# Mutating a minibinder against a DUF4406 protein

The target was a DUF4406 domain-containing protein from Bacillota.

Target sequence: MKPYHNMLRIYISHPFSGDEKENRRRANNIAWALTMKYPDTLFINPLDAMRYAEYAALSYEQILEQCKCLLCACDAVYMAGAYQYSRGCTEERKTAITERIPVLTNGDELKHFIESHH

Starting binder: GRFEYFRSLTADEARALAQELIARHPEEAQDSLREASAIIFDDPDADSVARFLLFRYGELERLARQ

This is the structural model for those sequences.
């Protein structure tokens, strides 16, 4: 039996570029609201979890590649906020599709996915 | 306690209270809080609603002490 095998890991794809402070606020609020609603699911917000990459002076492209790597370790991707207008979110969605990682675009899809997988 | 009180509210009562609490937060935070509340109140359950209301109420208390 693999340790932690029964806990879902869901990557939150949320816009960052533009108003970076507001985008972080919105993404963090989505992450804790989802955690309140689904306390047995691990939601991963890369805007917070990987902020150290900015301090390491990585380029936008380098950070995006690491986000894609993290996304590929997750069970699904949840597209949040105004993701349709975000280059980063579009890249993450394309990667998820290529790697056959489920893409969830609304609350109903998210709920169904979680209920189907515990 | 406050958690059990919030947990006892009907969905309509909880929605109204959530709107009231959010409106008392700083203006720049309100839109993002409404976005988060929509997640909680999409097919809501008593526990997630109570967690949301408890946290929002606690944040207002914290802000009042500044």
């Amino acid at each position: 039996m693999k340790p932690y095998h029964n806990m879902l890991r869901i990557y939150i794809s949320h816009p960052f570029s533009g108003d970076e402070k507001e985008n972080r606020r919105r993404a963090n609020n989505i992450a804790w609201a989802l955690t309140m609603k689904y306390p047995d699911t691990l939601f991963i917000n890369p805007l917070d979890a990987m902020r150290y990459a900015e301090y390491a002076a990585l380029s936008y492209e380098q950070i995006l590649e690491q986000c894609k790597c993290l996304l590929c370790a997750c069970d699904a991707v949840y597209m949040a906020g105004a993701y349709q207008y975000s280059r980063g979110c579009t890249e993450e969605r394309k990667t998820a599709i290529t790697e056959r990682i489920p893409v969830l675009t609304n609350g109903d899809e998210l709920k169904h996915f979680i209920e189907s997988h515990h | 306690g406050r958690f059990e009180y919030f947990r006892s509210l009907t969905a309509d009562e909880a929605r109204a209270l959530a709107q009231e609490l959010i409106a008392r937060h700083p203006e720049e935070a309100q839109d993002s809080l409404r976005e988060a509340s929509a997640i909680i109140f999409d097919d809501p359950d008593a526990d997630s609603v109570a967690r949301f209301l408890l946290f929002r109420y606690g944040e207002l208390e914290r802000l009042a002490r500044q």

Every structure and binding outcome below was computed, and nothing was measured.

## Step 1: S32D

Binder S32, in helix 3, lay against target R25 and R26 and hydrogen-bonded to target N29. When S32D was modeled, it appeared to impair binding severely. The variant could not be placed reliably, so no contacts explain the result. Despite the nearby arginines, the site may prefer a small, neutral side chain. The starting design remained the incumbent, the best so far.

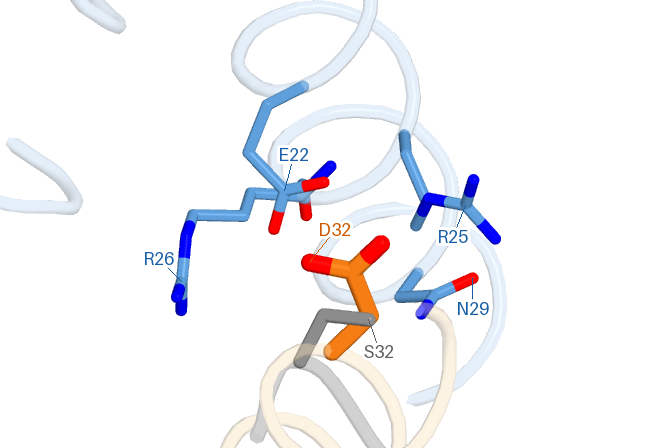
S32D overlaid on the earlier design's pose, with the old side chain gray, the new one orange, and target E22, R25, R26 and N29 blue. Here and below, any dashes link polar atoms that lie close in one sampled model; the text counts only contacts that most of the models share.

## Step 2: F52Q

Binder F52, in helix 4, rested on target W32 and M36. The F52Q variant was predicted to bind far worse and was dropped. No dependable binding mode emerged, but a polar amide is probably a poor substitute for a phenyl ring on this hydrophobic patch.

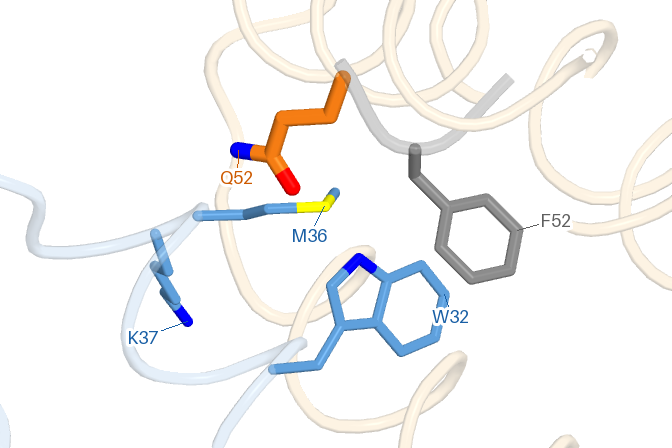
F52Q beside target W32, M36 and K37.

## Step 3: R51L

Binder R51, also in helix 4, touched target M36 and hydrogen-bonded to its backbone. Introducing R51L lowered the predicted affinity, and the incumbent stood. The variant's placement was uncertain. A leucine side chain cannot donate a hydrogen bond, which may account for the loss.

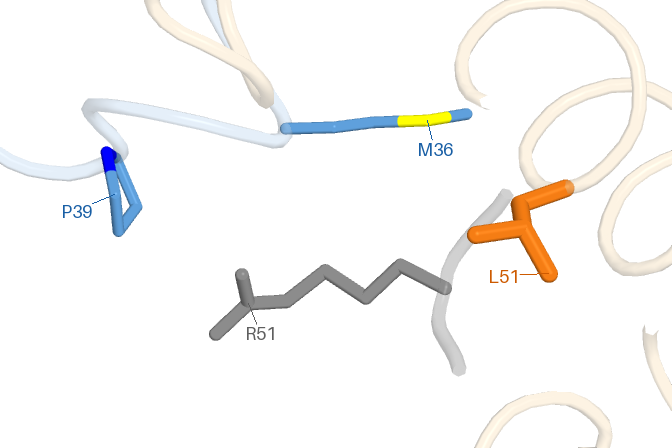
R51L overlaid on the earlier design's pose, near target M36 and P39.

## Step 4: R51W

The same arginine, with its hold on target M36, next became tryptophan. R51W was a loss for predicted binding, so R51 stayed. Again the complex was poorly defined. Both replacements were hydrophobic, suggesting that arginine's flexible reach to the target backbone mattered more than added nonpolar surface.

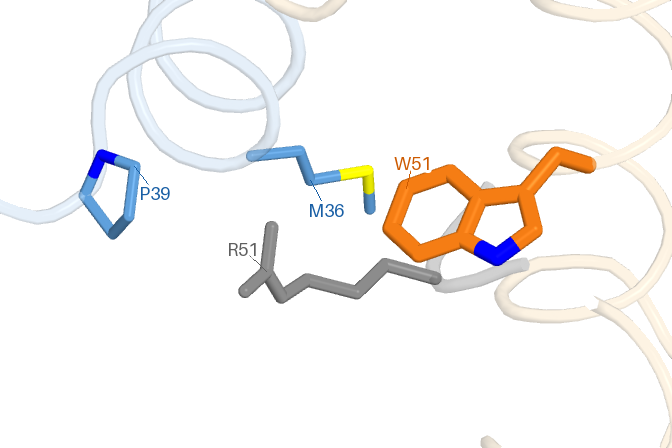
R51W overlaid on the earlier design's pose, near target M36 and P39.

## Step 5: D42L

Binder D42, in the loop after helix 3, made a backbone hydrogen bond to target K37 and sat near the like charge of target D108. With D42L, predicted binding improved greatly, and the variant became the incumbent.

Leucine kept the backbone bond and nestled against target G107, D108 and K111, probably replacing repulsion with a snug fit. Elsewhere, binder E28 gained contact with target E22 and a backbone hydrogen bond to target R26, while binder S32 traded target R25 for I30. Binder E35 lost its salt bridge to target R26, and binder A36 eased away from target N29.

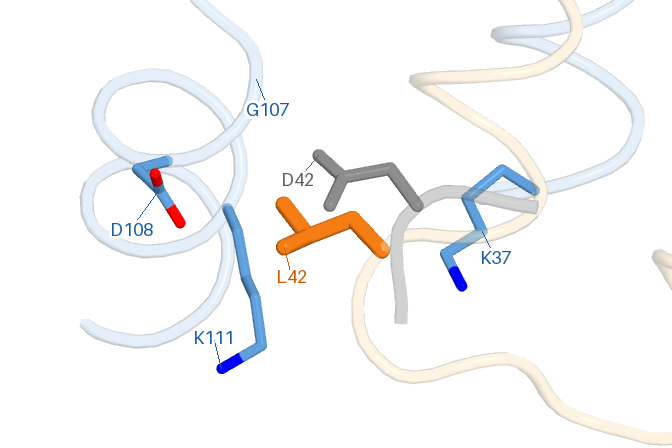
D42L with target K37, G107, D108 and K111.

## Step 6: D43Y

In the incumbent, loop residue D43 touched target K111 and made a backbone hydrogen bond to target K37. Modeled on this background, D43Y appeared to impair binding and was set aside.

Tyrosine kept those contacts and added a hydrogen bond to target D108. However, binder E28 lost its contacts with target E22 and R26, while some starting interactions returned, including binder E35's salt bridge. The ring may have nudged the binder toward its earlier seating.

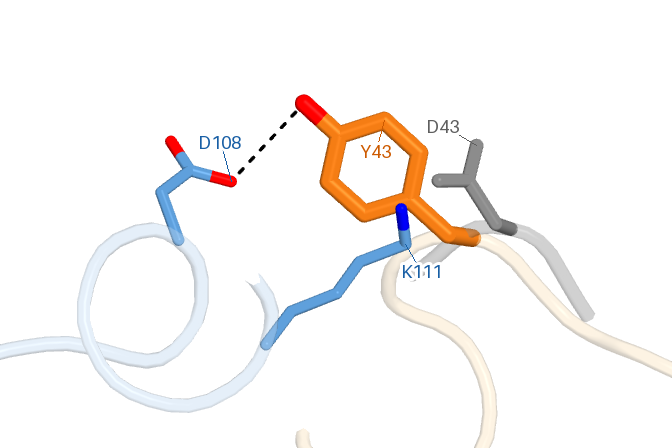
D43Y beside target D108 and K111.

## Step 7: D43W

Binder D43, still engaging target K37 and K111, was then changed to tryptophan. The D43W variant was predicted to bind much worse and was discarded. It yielded no trustworthy arrangement, but together with D43Y it suggested that this position tolerates bulky rings poorly.

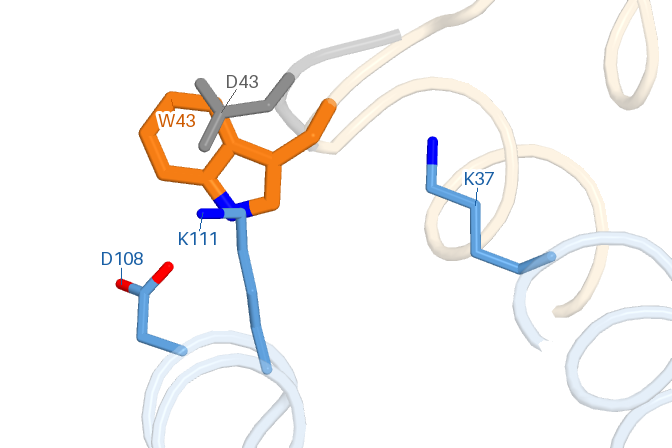
D43W with target K37, D108 and K111.

## Step 8: E35K

Binder E35, in helix 3, leaned on target I30 and hydrogen-bonded to target Y78 and the backbone of target G81. Introducing E35K sharply lowered the predicted affinity, so glutamate stayed. The binder's position became uncertain. Lysine reverses the charge and cannot accept hydrogen bonds as a carboxylate does, so it probably removed a polar anchor.

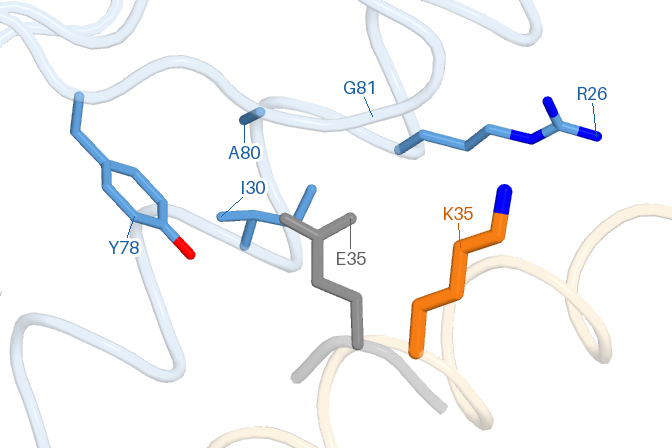
E35K among target R26, I30, Y78, A80 and G81.

## Step 9: A29Y

Binder A29, in helix 3, only grazed target E22 and N29. A29Y was a gain for predicted binding and joined D42L in the incumbent. Tyrosine lay across target E22, R25 and R26, although binder E28 lost touch with target E22. These charged residues have long hydrocarbon stems, and the ring likely covered surface beyond alanine's reach.

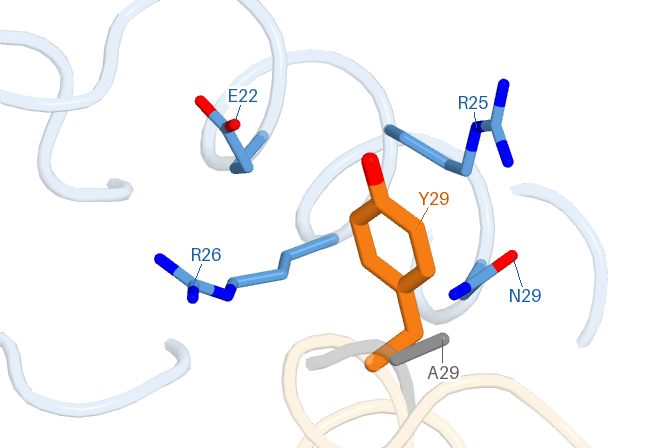
A29Y with target E22, R25, R26 and N29.

## Step 10: R56L

Binder R56, in helix 4, by now made only glancing contact with target N29 and W32. With R56L, computed binding improved over the incumbent, and the mutation was carried forward.

Leucine had no consistent contact with the target, so the benefit was probably indirect. Binder E59 gained a salt bridge to target R25, though binder R62 also brought a like charge near that arginine. Helix 4 may have settled differently.

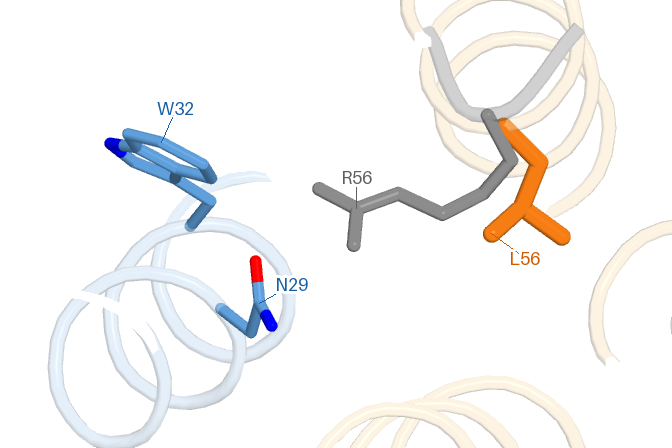
R56L with target N29 and W32.

## Step 11: I40W

Binder I40, late in helix 3, sat on target A33 and made a backbone hydrogen bond to target K37. In the model, I40W appeared to impair binding greatly, and it was not kept.

Tryptophan retained the bond and spread over target A33, M36 and K37. Yet binder I39 lost contact with target K37, and binder L42 and D43 lost their backbone bonds to it. The large ring probably pried the loop away.

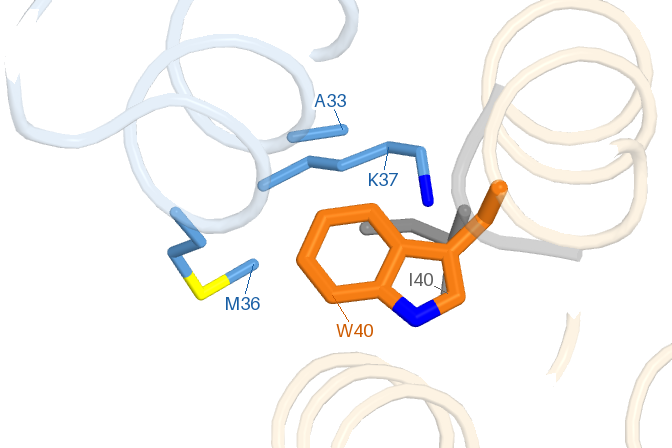
I40W beside target A33, M36 and K37.

## Step 12: A36F

Binder A36, in helix 3, lightly brushed target N29 and A33. The A36F variant was predicted to bind far worse, leaving the incumbent in place.

Phenylalanine reached target N29, W32, A33 and M36, and other binder residues gained contacts too. However, binder Y29 came off target E22 and R25, and it replaced binder S32 in hydrogen bonding to target N29. The added bulk likely shifted the helix into a poorer fit.

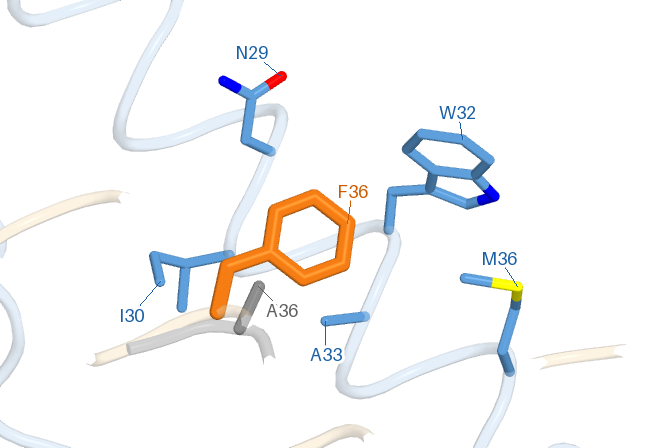
A36F among target N29, I30, W32, A33 and M36.

## Step 13: S32D

Binder S32 now touched target R26 and I30 and still hydrogen-bonded to target N29. Introducing S32D into the A29Y+D42L+R56L incumbent lowered the predicted affinity steeply, and serine was retained. Aspartate kept the packing but hydrogen-bonded to target H14 instead of N29. Both tests of this mutation suggested a need for serine's small, uncharged hydroxyl.

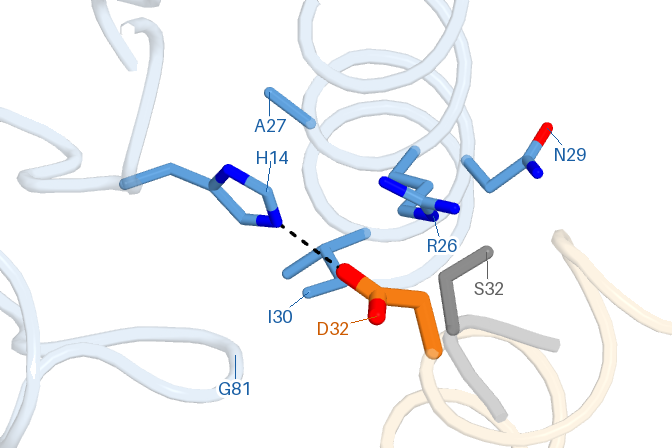
S32D with target H14, R26, A27, N29, I30 and G81.

## Step 14: L42Y

Binder loop residue L42 fitted against target G107, D108 and K111, with a backbone hydrogen bond to target K37. L42Y was a large loss for predicted binding, so leucine stayed.

Tyrosine added a hydrogen bond to target D108 but gave up target K111. Farther away, binder Y29 lost target E22 and R26, while binder D31, S32 and E35 gained contacts with target R25 or R26. Removing the original negative charge was apparently not enough, and side-chain shape seemed to matter too.

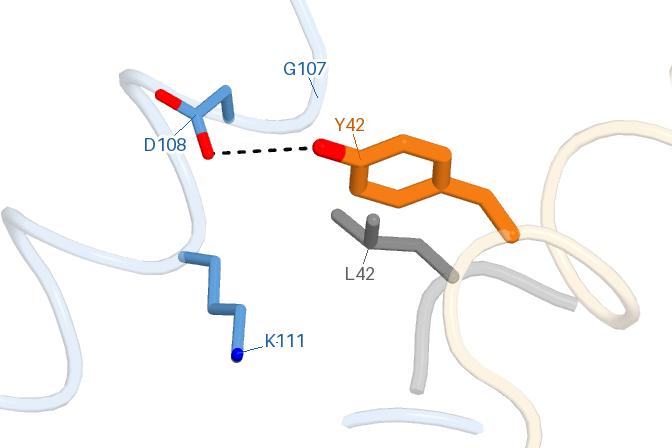
L42Y beside target G107, D108 and K111.

## Step 15: I40V

Binder I40, resting on target A33 and backbone-bonded to target K37, was shortened by one carbon. With I40V, predicted binding deteriorated markedly, and the incumbent stood. Valine kept the bond but no longer reached target A33. With tryptophan apparently too large and valine too small, the position seemed sensitive to size.

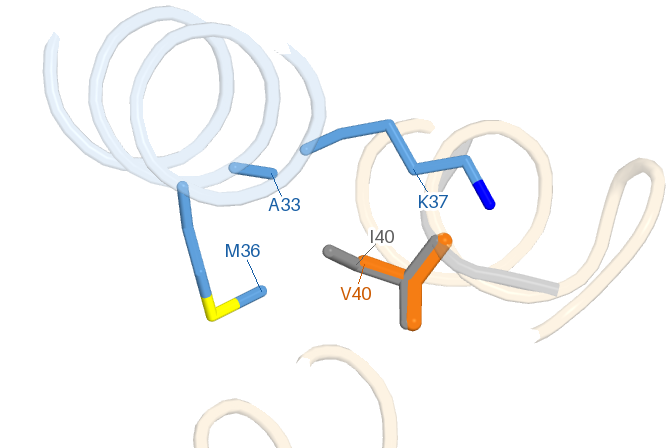
I40V with target A33, M36 and K37.

## Step 16: L33S

Binder L33, in helix 3, lay against target N29. When modeled, L33S appeared to impair binding severely and was rejected. No reliable complex was available to show why. Serine offers less nonpolar surface and favors helices less than leucine, and either could have contributed.

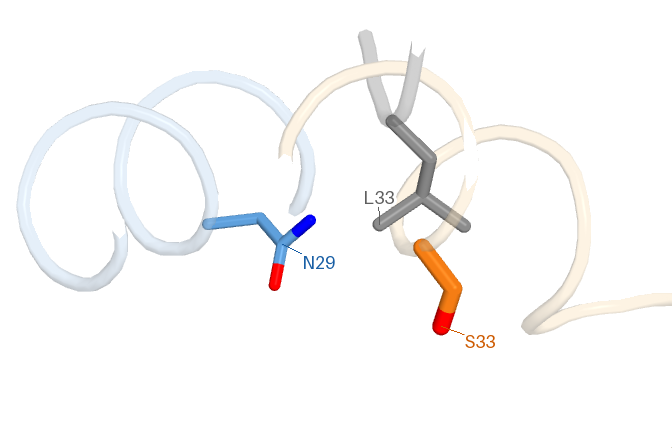
L33S near target N29.

## The resulting design

The best design was A29Y+D42L+R56L, which had a confidently modeled interface and was predicted to bind far better than the start.

Final binder: GRFEYFRSLTADEARALAQELIARHPEEYQDSLREASAIIFLDPDADSVARFLLFLYGELERLARQ

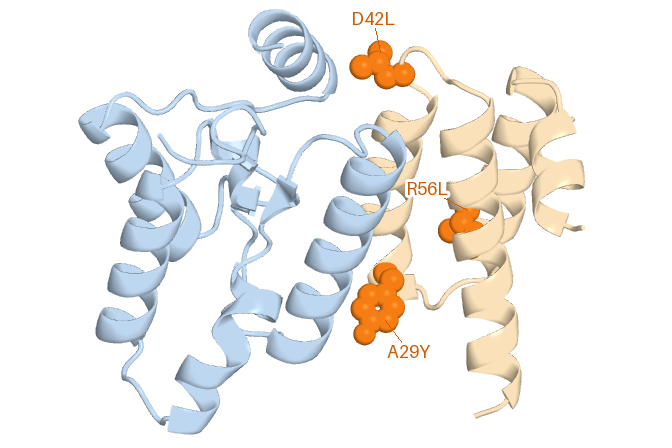
The whole final complex, with the target pale blue, the binder pale orange, and the side chains changed from the start as orange spheres.

## What this target wants from a binder

The predictions favored binder helix 3 lying along the target from E22 to K37. On that binder helix they preferred an aromatic ring at position 29, a small hydroxyl at 32, leucine at 33, a carboxylate at 35, a small side chain at 36 and isoleucine at 40. In the binder loop, they favored leucine at 42 and aspartate at 43, with backbone hydrogen bonds to target K37 intact.

On binder helix 4, they favored R51 and F52 against target M36, and leucine over arginine at 56. Binder I39, F55 and E59 also took part in the interface but were never varied.

The predictions disfavored negative charge at binder positions 32 and 42, lysine at 35, polar replacements at 33 and 52, a shorter side chain at 40, and large rings at 36, 40, 42, 43 and 51. Several of those rings made new contacts while disturbing existing ones, so the models favored added bulk only where the rest of the interface stayed largely in place.